The target was a DUF3303 domain-containing protein from Piscirickettsiaceae.

Target sequence: MIYREILPSQADLFQSIMKDNQWEMVSQDGGQSEFIGWAYIMHWRCTVEGEEKAAEVWLHFSENQGVQASHLEMNPQAKPLIDALLSEW

Starting binder sequence: SRLEEAVEQLKEAIRQGFQAKEMREFYRSLSPEELEAIREVLEEEAKKGAFSARLFRFYLSILDEVQQ

No binding measurements lie behind this account; every structure and outcome was predicted.

## Variant 1: positions 19 and 51

The binder received histidine in place of Gln19 and glutamine in place of Phe51. Its loop residue Gln19 had rested against target Glu5 and hydrogen-bonded to the backbone of target Ser70. Phe51, in helix 4, had covered target Asp29, Gly30, Ala39 and Ile41.

The variant ranked far worse than the starting design, which remained the running best. No reliable bound arrangement emerged, and either edit could have been responsible.

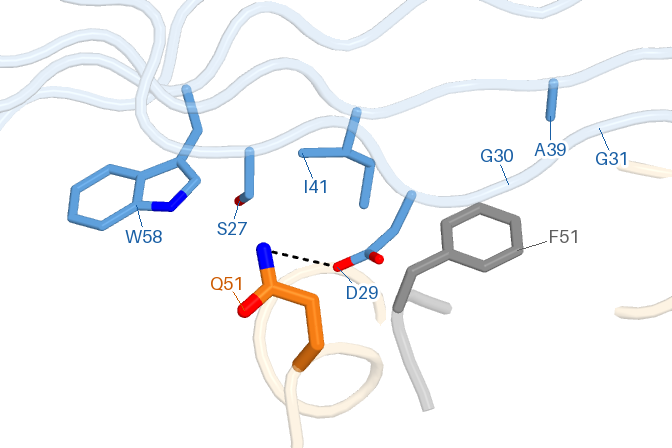
Glutamine (orange) in place of binder Phe51 (gray), with target residues in blue, including Asp29, Gly30, Ala39 and Ile41. Dashes in these pictures mark polar contacts in a single prediction; only those that persist from model to model count as bonds in the text.

## Variant 2: positions 15 and 51

Serine in place of Arg15 came with alanine in place of Phe51. Binder Arg15, in helix 1, had only grazed target Phe35 and Asn64, whereas Phe51 had lain against the target's strands.

The pair was predicted to impair binding severely and was dropped. The binder's placement became uncertain. Alanine probably could not cover the surface that the ring had, although the two edits were not separated.

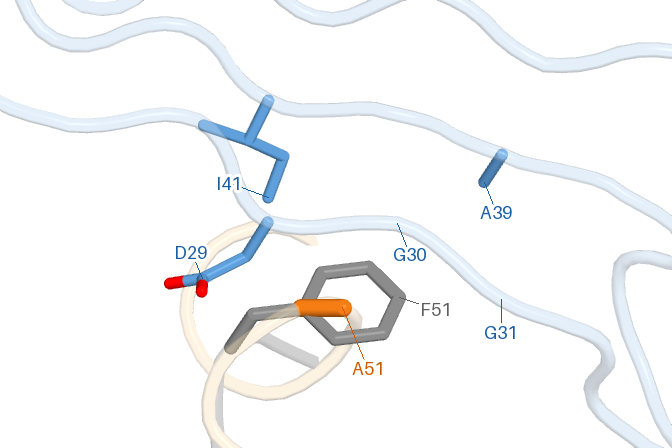
Alanine in place of binder Phe51, beside target Asp29, Gly30, Ala39 and Ile41.

## Variant 3: positions 51 and 56

Helix 4 took isoleucine in place of Phe51 and valine in place of Phe56. The first ring had covered the patch around target Gly30, and the second had met target Phe35 and Ile36.

This variant ranked worse and was set aside. It gave no dependable model of the complex. Both new residues were hydrophobic, which suggested that size or flatness also mattered at one or both sites.

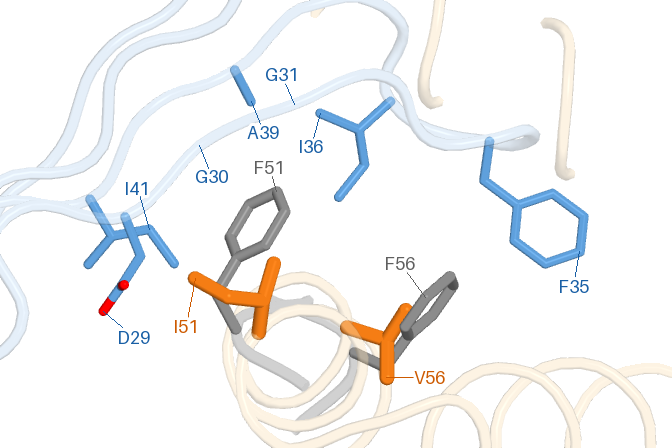
Isoleucine in place of binder Phe51 and valine in place of Phe56, near target Gly30, Phe35, Ile36 and Ile41.

## Variant 4: position 51

The sole edit was arginine in place of Phe51, whose target neighbors had included acidic Asp29 and nonpolar Ala39 and Ile41.

Predicted binding was greatly impaired, so phenylalanine stayed. The binder could not be placed with confidence. A flexible, charged side chain apparently made a poor substitute for a ring lying across the strands, even with an acid nearby.

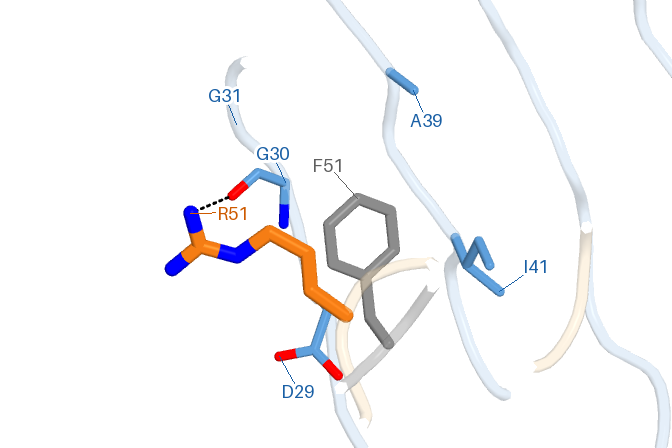
Arginine in place of binder Phe51, with target Asp29, Gly30, Ala39 and Ile41.

## Variant 5: position 19

Tyrosine in place of Gln19 altered the binder loop that had touched target Glu5 and bonded to the backbone of target Ser70.

The edit ranked worse and was not kept. No trustworthy contacts could be read, but a rigid phenol may have been unable to reproduce the hydrogen bond of glutamine's slender amide.

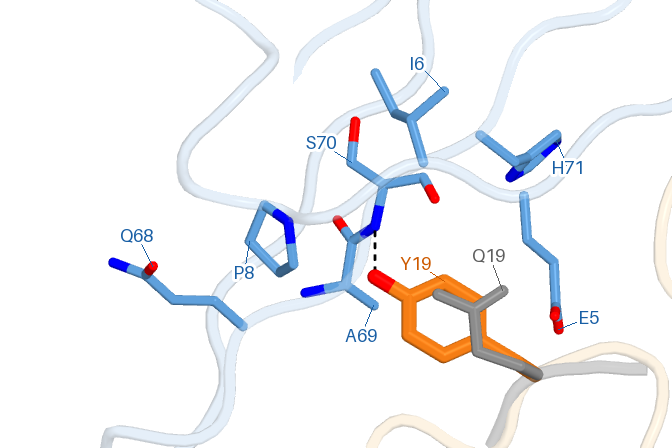
Tyrosine in place of binder Gln19, near target Glu5, Ala69 and Ser70.

## Variant 6: positions 52 and 54

This variant had valine in place of Ser52 and histidine in place of Arg54, both in helix 4. Ser52 had brushed target Ser33 and Ile36. Arg54 had lain against target Trp58 and formed a salt bridge with target Glu73.

It ranked far worse, leaving the running best unchanged. Its binding geometry was unresolved. Histidine, shorter and mostly neutral, probably could not sustain the salt bridge, though valine's low helix propensity may also have contributed.

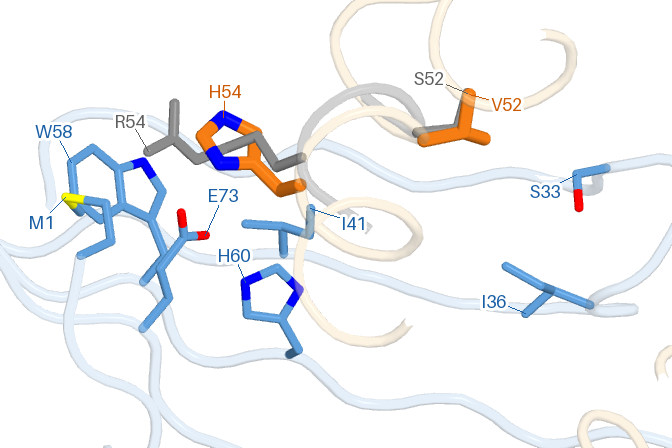
Histidine in place of binder Arg54 and valine in place of Ser52, with target Ser33, Ile36, Trp58 and Glu73.

## Variant 7: positions 15 and 45

Serine in place of Arg15 returned, now with threonine in place of Glu45. Arg15 had skimmed target Phe35 and Asn64, and Glu45, in helix 3, had leaned on that same Phe35.

The pair was predicted to improve binding and became the running best. The backbone of binder Ser15 hydrogen-bonded to target Asn64 and the backbone of target Phe35, while Thr45 scarcely reached Phe35. Elsewhere, the binder's Ala20 backbone bonded to target Glu5, its Lys48 paired with target Glu34, and its Arg54 met target Ile41. Smaller side chains may have allowed a closer fit, though neither edit could be credited alone. The result also pointed to the loss of Phe51 as the likelier problem in variant 2.

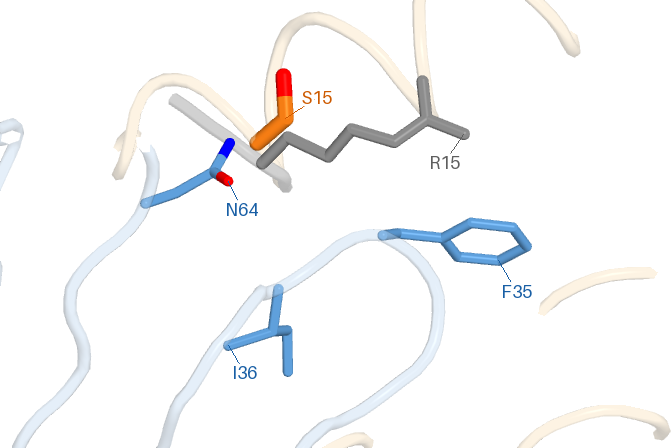
Serine in place of binder Arg15, beside target Phe35, Ile36 and Asn64.

## Variant 8: positions 55 and 58

Helix 4 received phenylalanine in place of Leu55 and tyrosine in place of Phe58. Leu55 had touched target Ile36 and Ile41, and Phe58 had sat against target Tyr3 and His71.

The variant ranked better, and both edits were carried forward. Binder Phe55 kept leucine's partners and also reached target Ala39 and Ser62, while Tyr58 retained the old ring's neighbors. Fuller coverage of the nonpolar surface, the added hydroxyl, or both may have helped.

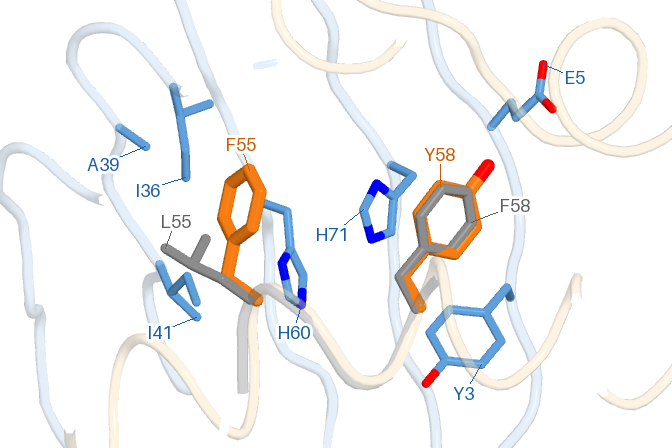
Phenylalanine in place of binder Leu55 and tyrosine in place of Phe58, with target Tyr3, Ile36, Ala39, Ile41 and His71.

## Variant 9: positions 11 and 58

Arginine in place of Lys11 accompanied phenylalanine in place of Tyr58. Lys11, in helix 1, had contacted target Phe35, and Tyr58 had contacted target Tyr3 and His71.

These edits were predicted to impair binding and were discarded. Both sites kept their partners, and binder Arg11 added a salt bridge to target Glu34. Binder Leu10 and Thr45 settled against target Phe35, but Ala20 lost its bond to target Glu5 and Phe56 left target Ile36. Either the rearrangement or the missing hydroxyl might have outweighed the gains.

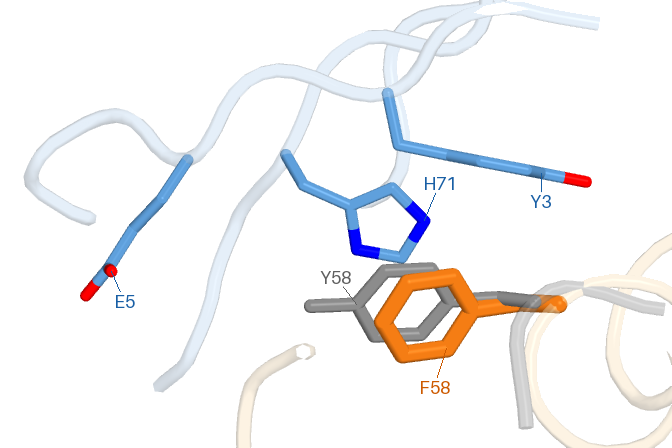
Phenylalanine in place of binder Tyr58, near target Tyr3, Glu5 and His71.

## Variant 10: positions 42 and 50

The binder took methionine in place of Leu42 in helix 3 and glutamate in place of Ala50 in helix 4. Neither old residue had consistently touched the target.

The combination ranked better and became the running best. The new residues also made no lasting contact, so the interface offered no explanation.

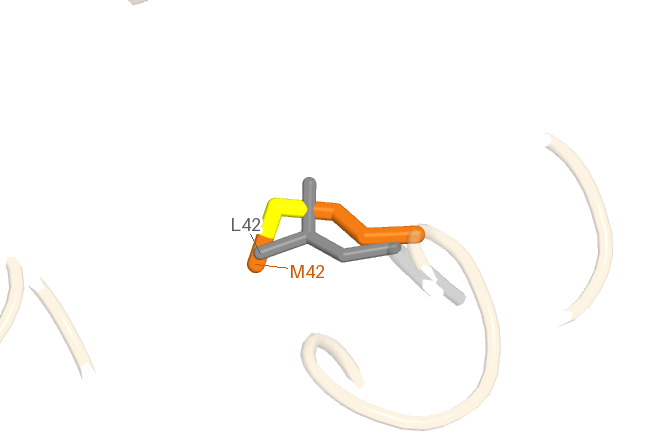
Methionine in place of binder Leu42, with no target residue near enough to draw.

## Variant 11: position 20

Helix 2 carried methionine in place of Ala20, whose backbone had hydrogen-bonded to target Glu5.

The edit was predicted to impair binding markedly, and alanine stayed. Binder Met20 kept the bond and pressed against target Glu5, while binder Phe55 and Ser61 gained contacts. However, binder Gln19 lost its bond to target Ser70, and binder Arg57 its salt bridge to target Glu73. The added bulk probably shifted the binder away from these polar partners.

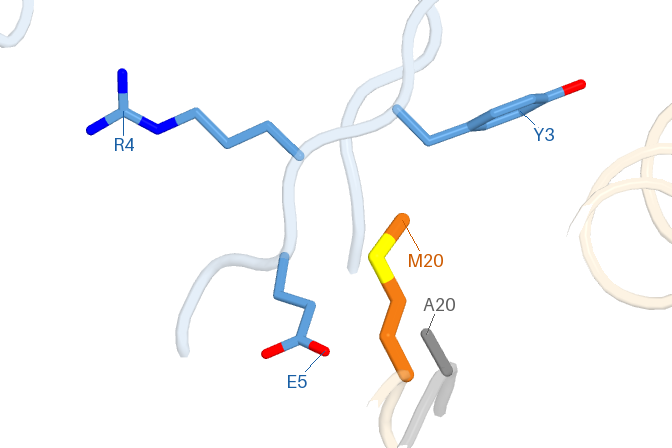
Methionine in place of binder Ala20, beside target Tyr3, Arg4 and Glu5.

## Variant 12: position 16

Leucine in place of Gln16 changed a helix 1 residue that had made only glancing contact with target Val67.

The variant ranked about the same, and the running best stood. Leucine's contact was equally faint, suggesting that too little surface was buried here for hydrophobicity to matter.

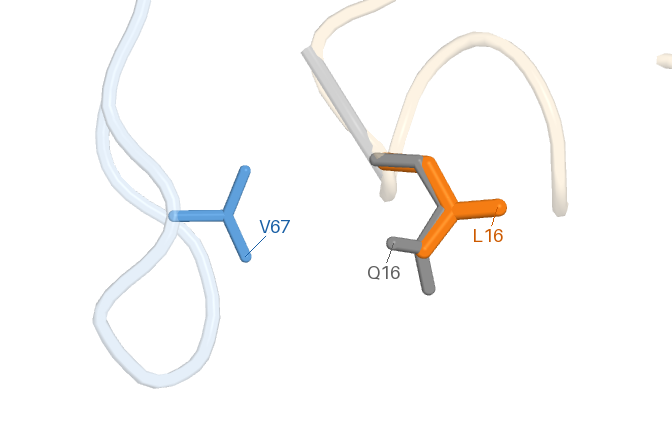
Leucine in place of binder Gln16, near target Val67.

## Variant 13: positions 56 and 58

Arginine in place of Phe56 was combined with isoleucine in place of Tyr58. Phe56 had rested on target Phe35, and Tyr58 on target Tyr3 and His71.

This pair ranked far worse and was dropped. No convincing bound position was found. Losing aromatic packing at either site was a plausible cause, as was placing a charge against target Phe35.

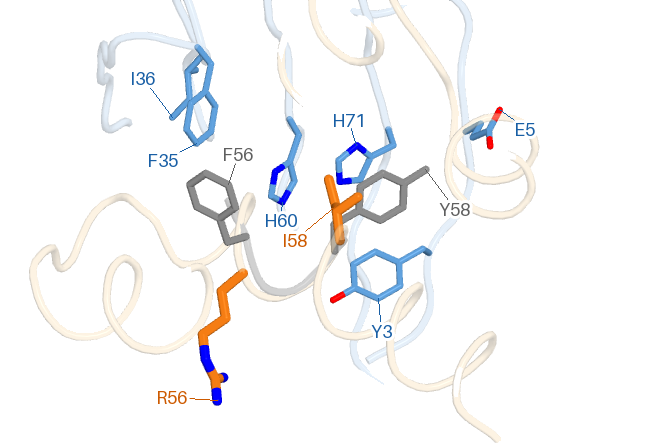
Isoleucine in place of binder Tyr58 and arginine in place of Phe56, overlaid on the earlier design's pose, with target Tyr3, Phe35, Ile36 and His71.

## Variant 14: positions 11 and 58

The edits were histidine in place of Lys11 and threonine in place of Tyr58. In the running best, Lys11 had paired with target Glu34 and touched target Phe35, while Tyr58 had adjoined target Tyr3 and His71.

Predicted binding was strongly impaired, and neither edit was kept. Binder His11 retained target Phe35 but lacked the salt bridge. Thr58 kept both neighbors and even hydrogen-bonded to target His71, yet binder Gln19 and Ala20 lost their hydrogen bonds. A smaller residue at 58, the lost charge at 11, or both may have loosened the fit.

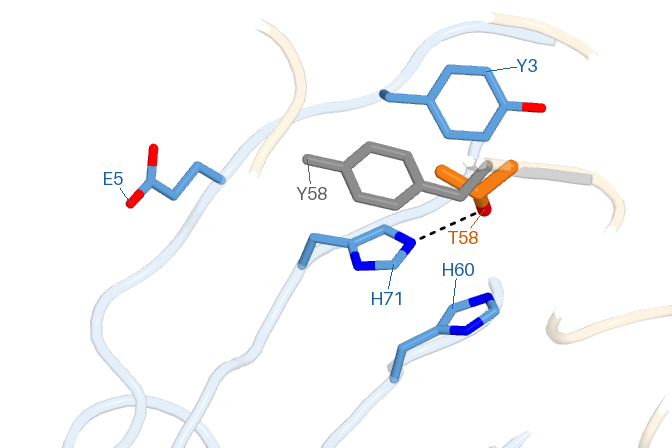
Threonine in place of binder Tyr58, with target Tyr3, Glu5, His60 and His71.

## Variant 15: positions 54 and 56

Lysine in place of Arg54 came with alanine in place of Phe56. Arg54 had stretched along target Ile41 and Trp58 to its salt bridge with target Glu73, and Phe56 had met target Phe35.

The variant ranked far worse and was set aside. Binder Lys54 preserved the salt bridge and much of the packing, adding target His60, whereas Ala56 lost steady contact. Despite new packing elsewhere, binder Gln19 and Arg57 lost their polar links to target Ser70 and Glu73, respectively. The missing ring was a likely contributor, but lysine could not be excluded.

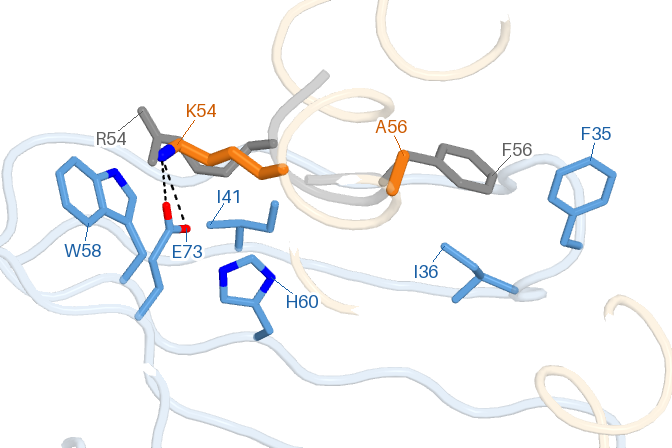
Lysine in place of binder Arg54 and alanine in place of Phe56, near target Phe35, Ile41, Trp58 and Glu73.

## Variant 16: position 58

The only edit was glutamate in place of Tyr58, the binder ring beside target Tyr3 and His71.

It was predicted to impair binding greatly, so tyrosine remained. Binder Glu58 still touched target Tyr3 but no longer His71, and binder Gln19 lost its bond to target Ser70. This single edit supported the inference that the site preferred an aromatic ring; repulsion from target Glu5 may have added to the cost.

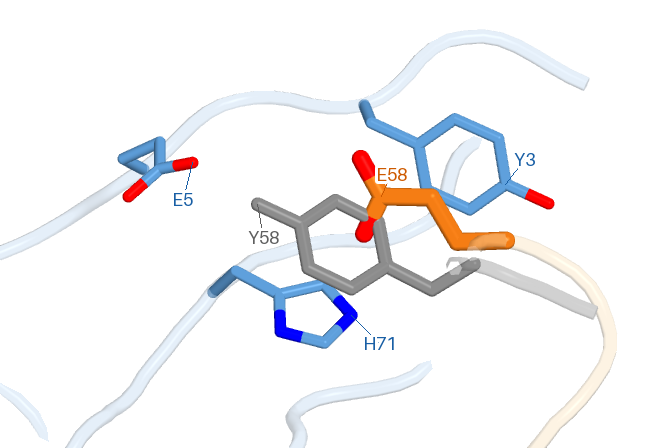
Glutamate in place of binder Tyr58, beside target Tyr3, Glu5 and His71.

## Variant 17: position 41

Helix 3 received phenylalanine in place of Val41. This valine had touched target Phe35 in the starting design but had no persistent contact in the running best.

The variant ranked better and was kept. Binder Phe41 reached target Phe35, and Gln19 gained contact with target Ala69, while Phe51 drew away from target Gly31. The larger side chain probably spanned a gap that valine had left open.

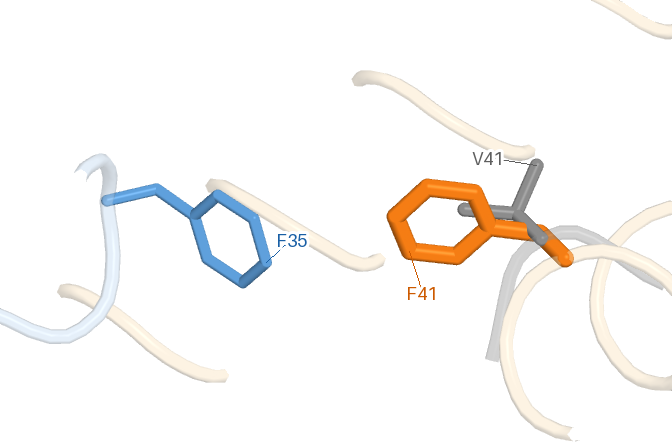
Phenylalanine in place of binder Val41, with target Phe35.

## What the predictions favored

Variant 17 was the overall best, ranking far better than the start with a confidently modelled interface. It had acquired Ser15, Phe41, Met42, Thr45, Glu50, Phe55 and Tyr58.

Final binder sequence: SRLEEAVEQLKEAISQGFQAKEMREFYRSLSPEELEAIREFMEETAKKGEFSARFFRYYLSILDEVQQ

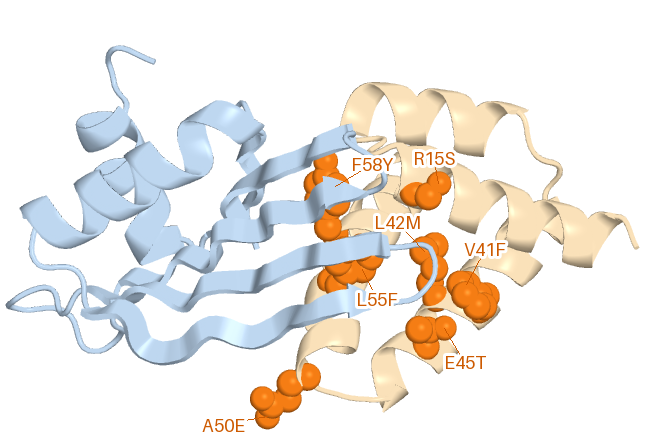
The whole final complex, with the target pale blue, the binder pale orange and side chains differing from the start as orange spheres.

The predictions favored an aromatic face on binder helix 4: Phe51 across target Asp29, Gly30, Tyr40 and Ile41, Phe55 against target Ile36, and Tyr58 beside target Tyr3 and His71. They also favored surrounding the target's loop residue Phe35 with the rings of binder Phe41 and Phe56 and the aliphatic parts of binder Lys11 and Ile14.

Polar contacts completed the favored interface. Binder Arg54 and Arg57 supplied long, positive side chains for target Glu73, and binder Gln19 offered an amide to the backbone of target Ser70. Small residues at binder positions 15 and 20 bonded through their backbones to target Asn64 and Glu5, respectively.

The predictions disfavored variants lacking a ring at binder position 51, 56 or 58, although 56 was never edited alone, and variants with bulkier residues at 19 or 20. A new local contact was no guarantee of better predicted binding when established hydrogen bonds were lost elsewhere.